# Mutations in a minibinder against RimI

The target was ribosomal protein S18 acetylase RimI from Thermoanaerobacteraceae.

Target sequence: MQIQVIEDYEIFKKLIKLNWGSEIIVVHNTVYKPEDLKGFFAYDEDGNVIGMIGHIIKNNECEIVILESFKQNAGIGTALINKIEEIAKKEGCDRIWLITTNDNLNALGFYQKKGFKIKAVYPGVIDEARKIKPEIPLIADNGIPIRDEIELEKSIG

Starting binder sequence: MDPFADLTREERRQLIRIFLRLVRRRAGGGEVSLDDIDWKALRRGVRMFRQGMSVDDFDFDSVPLD

Structure prediction before any mutation:
């Protein structure tokens, strides 16, 4: 597995649209476009993209905006997070943080195992997100209503 | 409009794997933009996945790109 800086933003935009149904990302009352992000692709031995991570470094903080693995049980999420931790340390960030939703139990488990802590819960804010991105489902595949945002963070230094 | 709104999270992962294999086929075969990726090939791939076929077993070389 090789991890490389994202340079082909047309592929990045297409993957975001295929993965979430839209090229915009709505999180913590903010609209991001793929062009707003820096990131990395993970590649398999054959050169296929098998995962991606997108981040923003601002005000000595690193926000993980997207993290996706396209192949389960391959350690792709771990490798991408390790790369972001490396970059955040090099850039002198005080913390790494992210927002996930209340339904995303796999993300909650994954990040906490990586040393992230729940910082805050924002009940009901997905109703506002749906005004911008109405394609956000009411109910997740696992049957949990998608309603709340959960902020996770990991301190650096 | 998202033509794939009915897909589960796992089905979207398989859709993405199909897309990425088609992108590599087109890049090796000439100057074709990503906008020319055949929606029919993507939909056929999703249908085959729903019928139980693994994306790893799907013969992408036989799928028309046009």
């Amino acid at each position: 597995m090789q991890i490389q800086v994202i340079e082909d933003y047309e592929i990045f935009k297409k993957l975001i649209k295929l993965n979430w149904g839209s090229e915009i990302i709505v999180v913590h009352n903010t609209v991001y476009k793929p062009e707003d992000l820096k990131g990395f692709f993970a590649y398999d031995e054959d050169g296929n993209v098998i995962g991606m991570i997108g981040h923003i470094i601002k005000n000595n903080e690193c926000e993980i905006v997207i993290l996706e693995s396209f192949k389960q049980n391959a350690g792709i999420g771990t490798a991408l997070i390790n790369k972001i931790e490396e970059i955040a340390k090099k850039e002198g960030c005080d913390r790494i943080w992210l927002i996930t939703t209340n339904d995303n139990l796999n993300a909650l488990g994954f990040y906490q195992k990586k040393g992230f802590k729940i910082k805050a819960v924002y009940p009901g804010v997905i109703d506002e997100a749906r005004k911008i991105k109405p394609e956000i489902p009411l109910i997740a595949d696992n049957g949990i209503p998608i309603r709340d945002e959960i902020e996770l963070e990991k301190s650096i230094g | 409009m998202d033509p794939f709104a009915d897909l589960t999270r796992e089905e979207r992962r398989q859709l993405i794997r199909i897309f990425l294999r088609l992108v590599r086929r087109r890049a090796g075969g000439g100057e074709v933009s990503l906008d020319d990726i055949d929606w029919k090939a993507l939909r056929r791939g999703v249908r085959m996945f729903r019928q139980g076929m693994s994306v790893d077993d799907f013969d992408f070389d036989s799928v028309p790109l046009d």

Every structure and binding outcome here came from prediction, not measurement.

1. The first variant changed the binder from R to D at position 9 and E to R at position 10. R9 had formed a salt bridge with target E68 and hydrogen bonds with target N19 and D141, while E10 had grazed target Q72. Computed binding went down, and no reliable pose emerged. Aspartate may have been repelled by target E68, although either mutation could have been responsible.

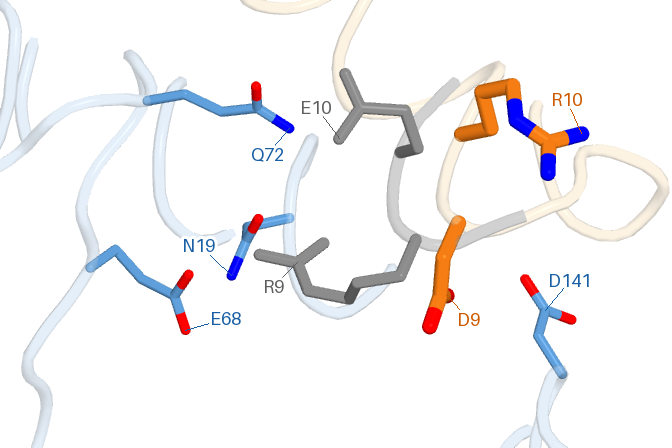
R to D at position 9 and E to R at position 10, with old side chains gray, new ones orange, and target N19, E68, Q72 and D141 blue. In every panel, a dashed line is a polar contact in that particular model; only those that persist from model to model count as bonds in the text.

2. The mutations R to P at position 17 and L to H at position 20 altered the binder's first helix. Both old residues had rested against target F70, and L20 also against target L15 and V49. The modelled interaction became much weaker. The new contacts were uncertain, but proline probably disturbed the helix, and polar histidine may have suited the hydrophobic patch poorly.

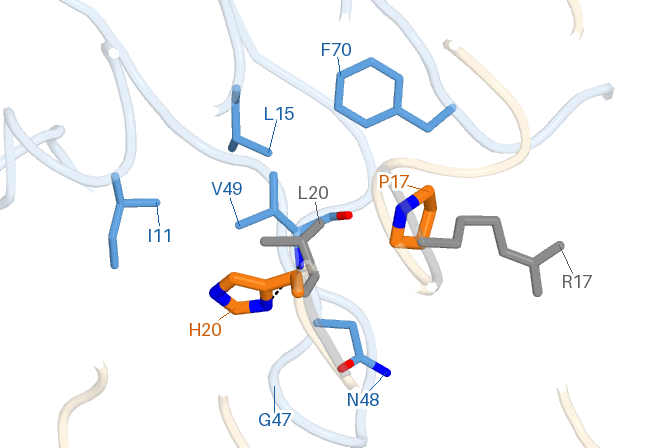
R to P at position 17 and L to H at position 20, with target L15, V49 and F70.

3. This variant combined E to I at position 10 with D to P at position 35. The old residues had only brushed target Q72 and K14, respectively. Computed binding fell, and the binder could not be placed reliably. Such marginal contacts explained little, though proline may have distorted its loop.

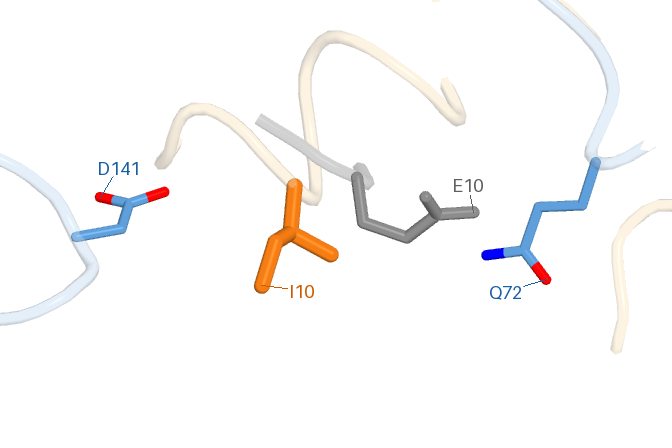
E to I at position 10, with target Q72 and D141.

4. Next came R to Q at position 12 and L to H at position 34. R12 had hydrogen-bonded to the backbone of target L18 and touched target N19, while L34 had covered target E10, I11 and K14. Computed binding dropped sharply, leaving no dependable pose. Glutamine may have been too short for the backbone bond, and histidine too polar to replace leucine.

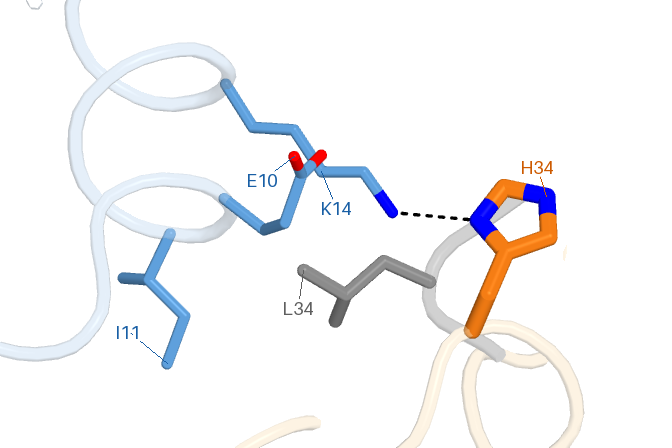
L to H at position 34, with target E10, I11 and K14.

5. I to R at position 16 was paired with L to F at position 34. I16 had nestled among target L15, L18, N19 and F70, and L34 had lain against target E10, I11 and K14. A far weaker modelled interaction resulted. The pose was unresolved, but burying a charge among mostly nonpolar residues was probably costly, and phenylalanine may have crowded the loop contact.

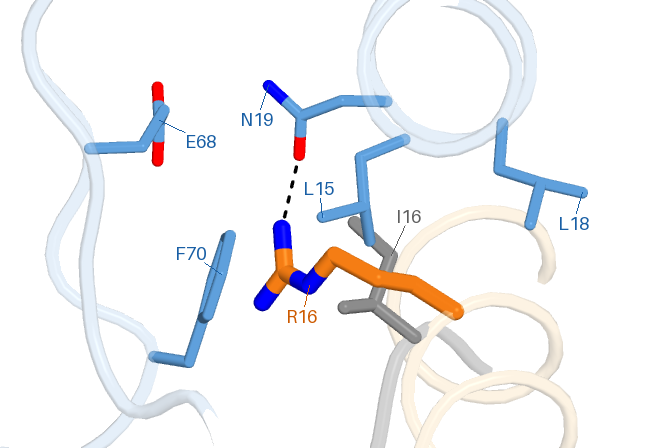
I to R at position 16, with target L15, L18, N19 and F70.

6. The mutations were F to Y at position 19 and V to L at position 23. F19 had leaned on target K14, L15 and L18, while V23 had just reached target I11. Computed binding went up, and this variant became the parent sequence. Y19 and L23 kept the same partners, so the contacts did not explain the gain. Tyrosine preserved the aromatic ring, and either larger side chain may have improved the fit.

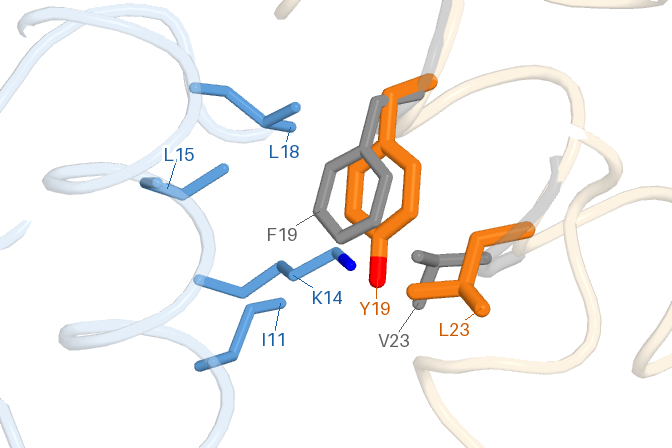
F to Y at position 19 and V to L at position 23, with target I11, K14, L15 and L18.

7. E to D at position 10 and R to T at position 21 replaced residues that had lightly touched target Q72 and N48, respectively. The modelled interaction weakened. Neither new residue held a lasting contact, suggesting that side-chain reach mattered. Binder R17 no longer sat near the like charge of target K71, but any relief was apparently insufficient.

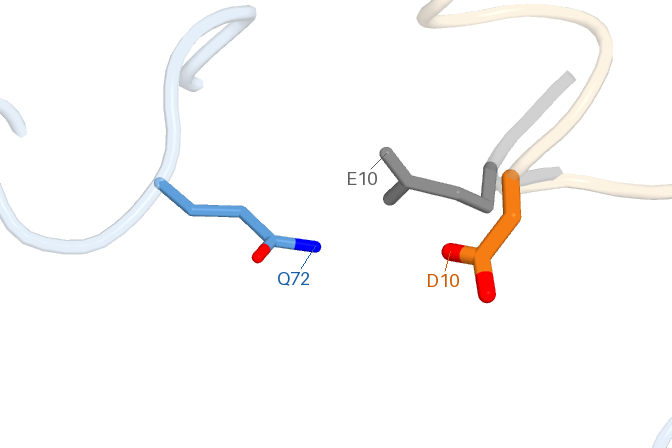
E to D at position 10, with target Q72.

8. This variant carried D to Q at position 2 and R to Y at position 12. D2 had touched target G21, and R12 had engaged target N19 and the backbone of target L18. Computed binding fell steeply, with no trustworthy pose. As in variant 4, losing arginine's long hydrogen-bond donor was a plausible cause, although position 12 never changed alone.

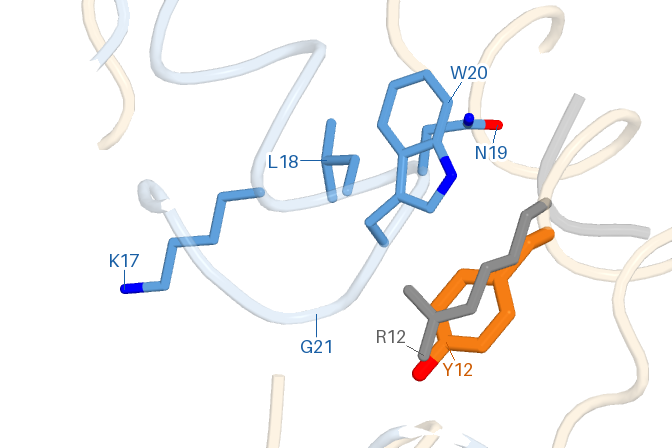
R to Y at position 12, with target L18, N19 and G21.

9. I to L at position 16 accompanied R to E at position 17. I16 had occupied the patch around target L18 and F70, while R17 had lain on target F70 near the positive target K71. The modelled interaction was much weaker, and its geometry was uncertain. Although glutamate offered a complementary charge, isoleucine's branching or arginine's packing may have mattered more.

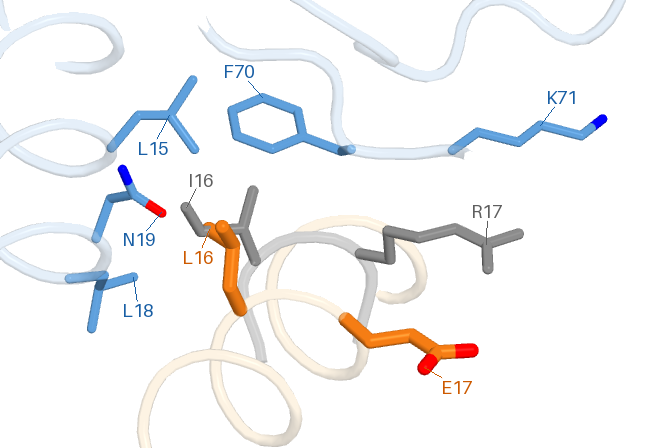
I to L at position 16 and R to E at position 17, with target L18, N19, F70 and K71.

10. The parent sequence received R to Y at position 13 and Y to E at position 19. R13 had formed a salt bridge with target E68 and touched target F70, while Y19 had covered target K14, L15 and L18. Computed binding went far down. No pose was reliable, but the likely costs were the loss of a charge pair and the substitution of a carboxylate for a ring beside target leucines.

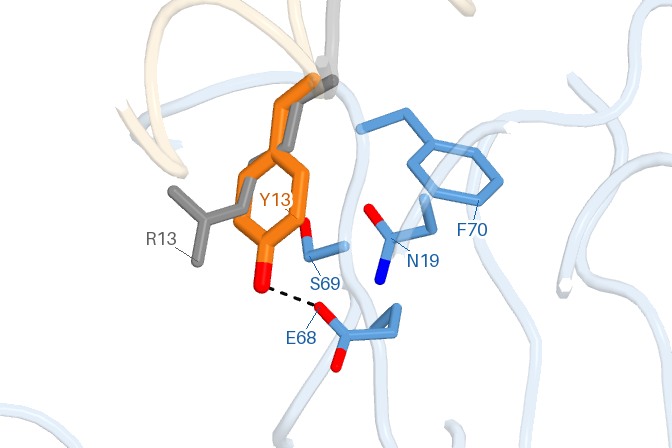
R to Y at position 13, with target E68, S69 and F70.

11. R to K at position 9 and D to E at position 35 both preserved charge. The old residues had formed salt bridges with target E68 and K14, respectively. The modelled interaction got weaker. K9 kept the backbone hydrogen bond to target D141, and binder L23 settled against target I11, but both bridges vanished, as did the contacts of binder R13 with target E68 and F70. Side-chain geometry apparently mattered as well as charge.

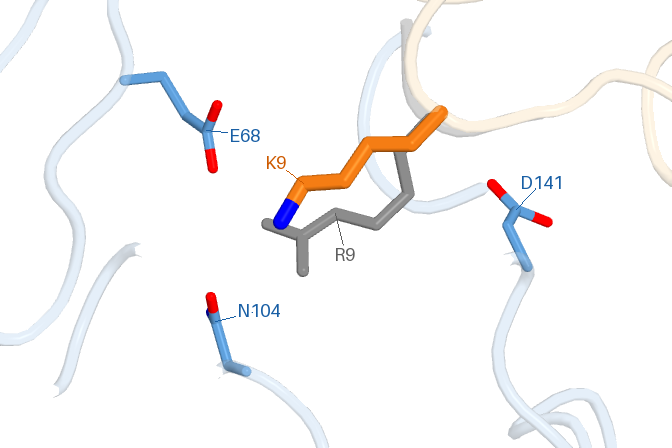
R to K at position 9, with target E68, N104 and D141.

12. R to L at position 17 was combined with D to S at position 35. R17 had rested on target F70 near target K71, and D35 had paired with target K14. Computed binding declined. L17 lay against target F70 and K71, but S35 made no stable contact. Despite new packing elsewhere, binder R9 lost its bridge to target E68 and binder L34 left target E10. The lost salt bridges may have outweighed the added packing.

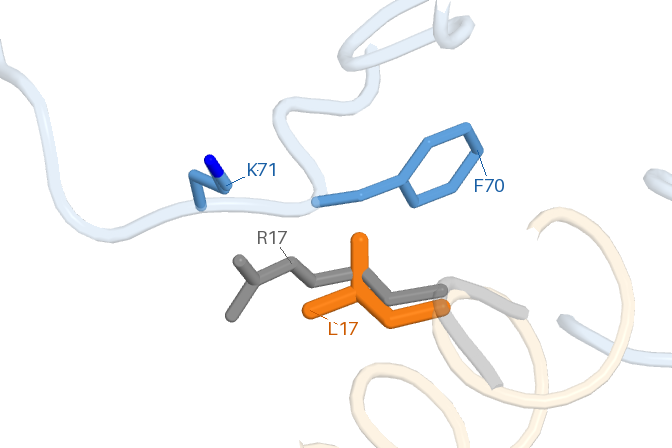
R to L at position 17, with target F70 and K71.

13. The next mutations were D to M at position 2 and L to I at position 20. D2 had contacted target G21, and L20 had fitted against target L15 and V49. The modelled interaction weakened greatly, and the binder's placement became uncertain. This patch may have required leucine's shape, though losing D2, as in variant 8, could also have contributed.

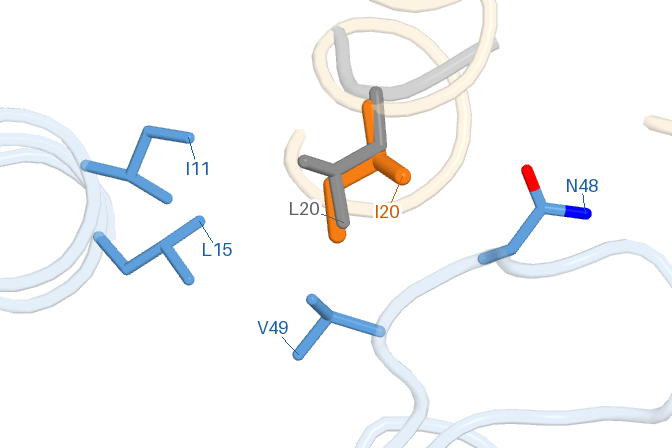
L to I at position 20, with target I11, L15 and V49.

14. D to S at position 36 and D to N at position 66 changed loop residues that had made no persistent contact with the target. Computed binding rose, and both mutations entered the parent sequence. Neither new residue engaged the target, and binder D2 lost its contact with target G21. The contacts offered no explanation, though reduced negative charge or altered loop behavior may have helped.

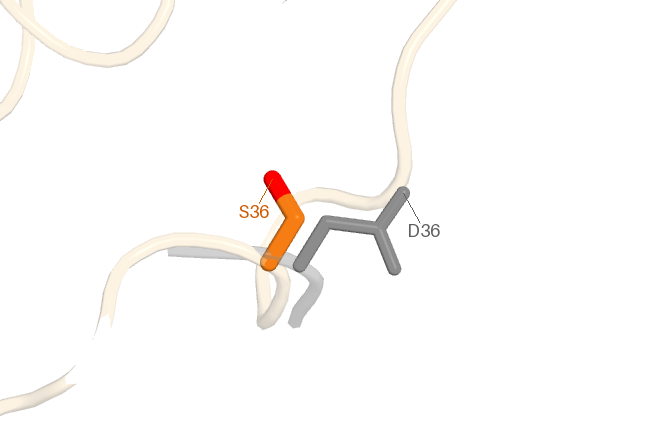
D to S at position 36, with no target residue near enough to show.

15. This variant introduced R to Q at position 9 and R to Y at position 25. R9 had bridged to target E68 and bonded through its backbone to target D141, whereas R25 had lacked a regular target partner. The modelled interaction grew stronger, making this the parent sequence. Q9 kept the backbone bond and gave up the bridge, but hydrogen-bonded to target N19, including its backbone. The neutral amide may have suited this polar site better than a charge, although an indirect effect of Y25, which also lacked a partner, remained possible.

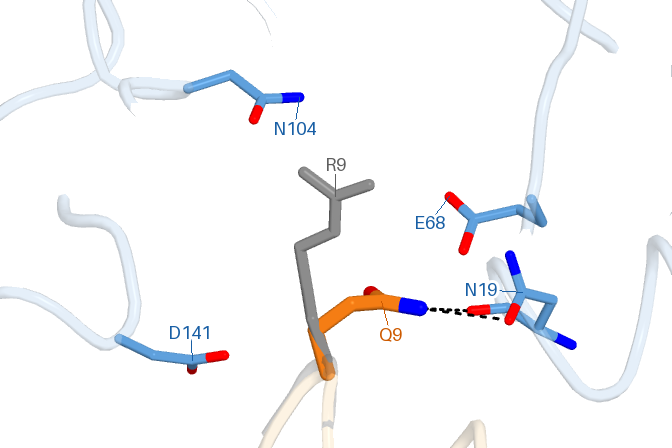
R to Q at position 9, with target N19, E68 and D141.

16. A to G at position 27 and I to S at position 37 changed a helix residue and a loop residue, neither in sustained contact with the target. Computed binding went down markedly. The new residues also stayed out of the interface, yet binder L34 lost target E10 and I11, and binder D35 lost its bridge to target K14. Flexible glycine or the loss of a hydrophobic side chain may have loosened the structure that positioned this loop.

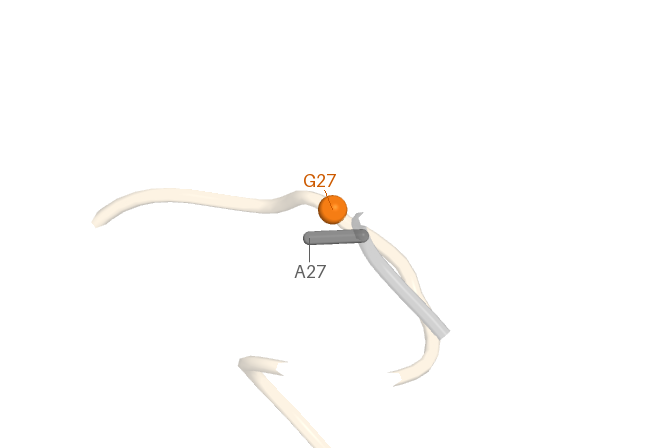
A to G at position 27, with no target residue near enough to show.

Variant 15, which also carried the mutations of variants 6 and 14, was the best overall, with far stronger predicted binding than the starting design.

Final binder sequence: MDPFADLTQEERRQLIRIYLRLLRYRAGGGEVSLDSIDWKALRRGVRMFRQGMSVDDFDFDSVPLN

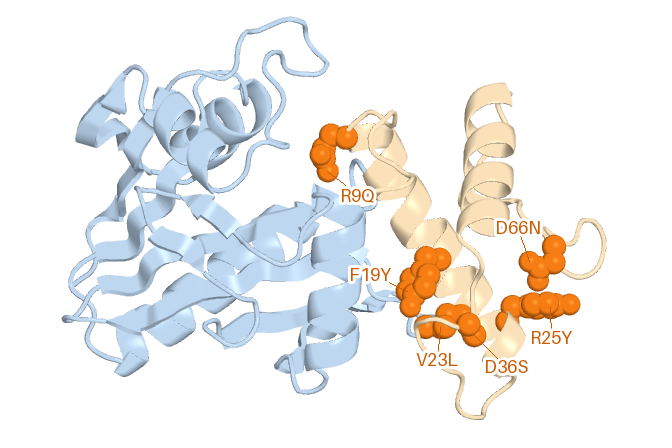
The final complex, with the target pale blue, the binder pale orange and side chains that differ from the start as orange spheres.

The predictions favored a binder helix presenting I16, an aromatic residue such as Y19, and L20 to the hydrophobic surface of target L15, L18, V49 and F70. Around this core they favored long polar side chains: Q9 for target N19, R12 for the backbone of target L18, R13 for target E68, and R17 against target F70. Binder R24, which was never varied, bonded to the backbone of target D46. In the binder loop, the preferred residues were nonpolar L34 against target I11 and acidic D35 opposite target K14.

Because mutations came in pairs, these individual preferences remained inferences. The predictions argued against charged or polar residues in the hydrophobic core, proline or glycine in the helix, and removal of binder I37. They also cautioned against treating leucine and isoleucine, or residues of the same charge, as interchangeable at the interface.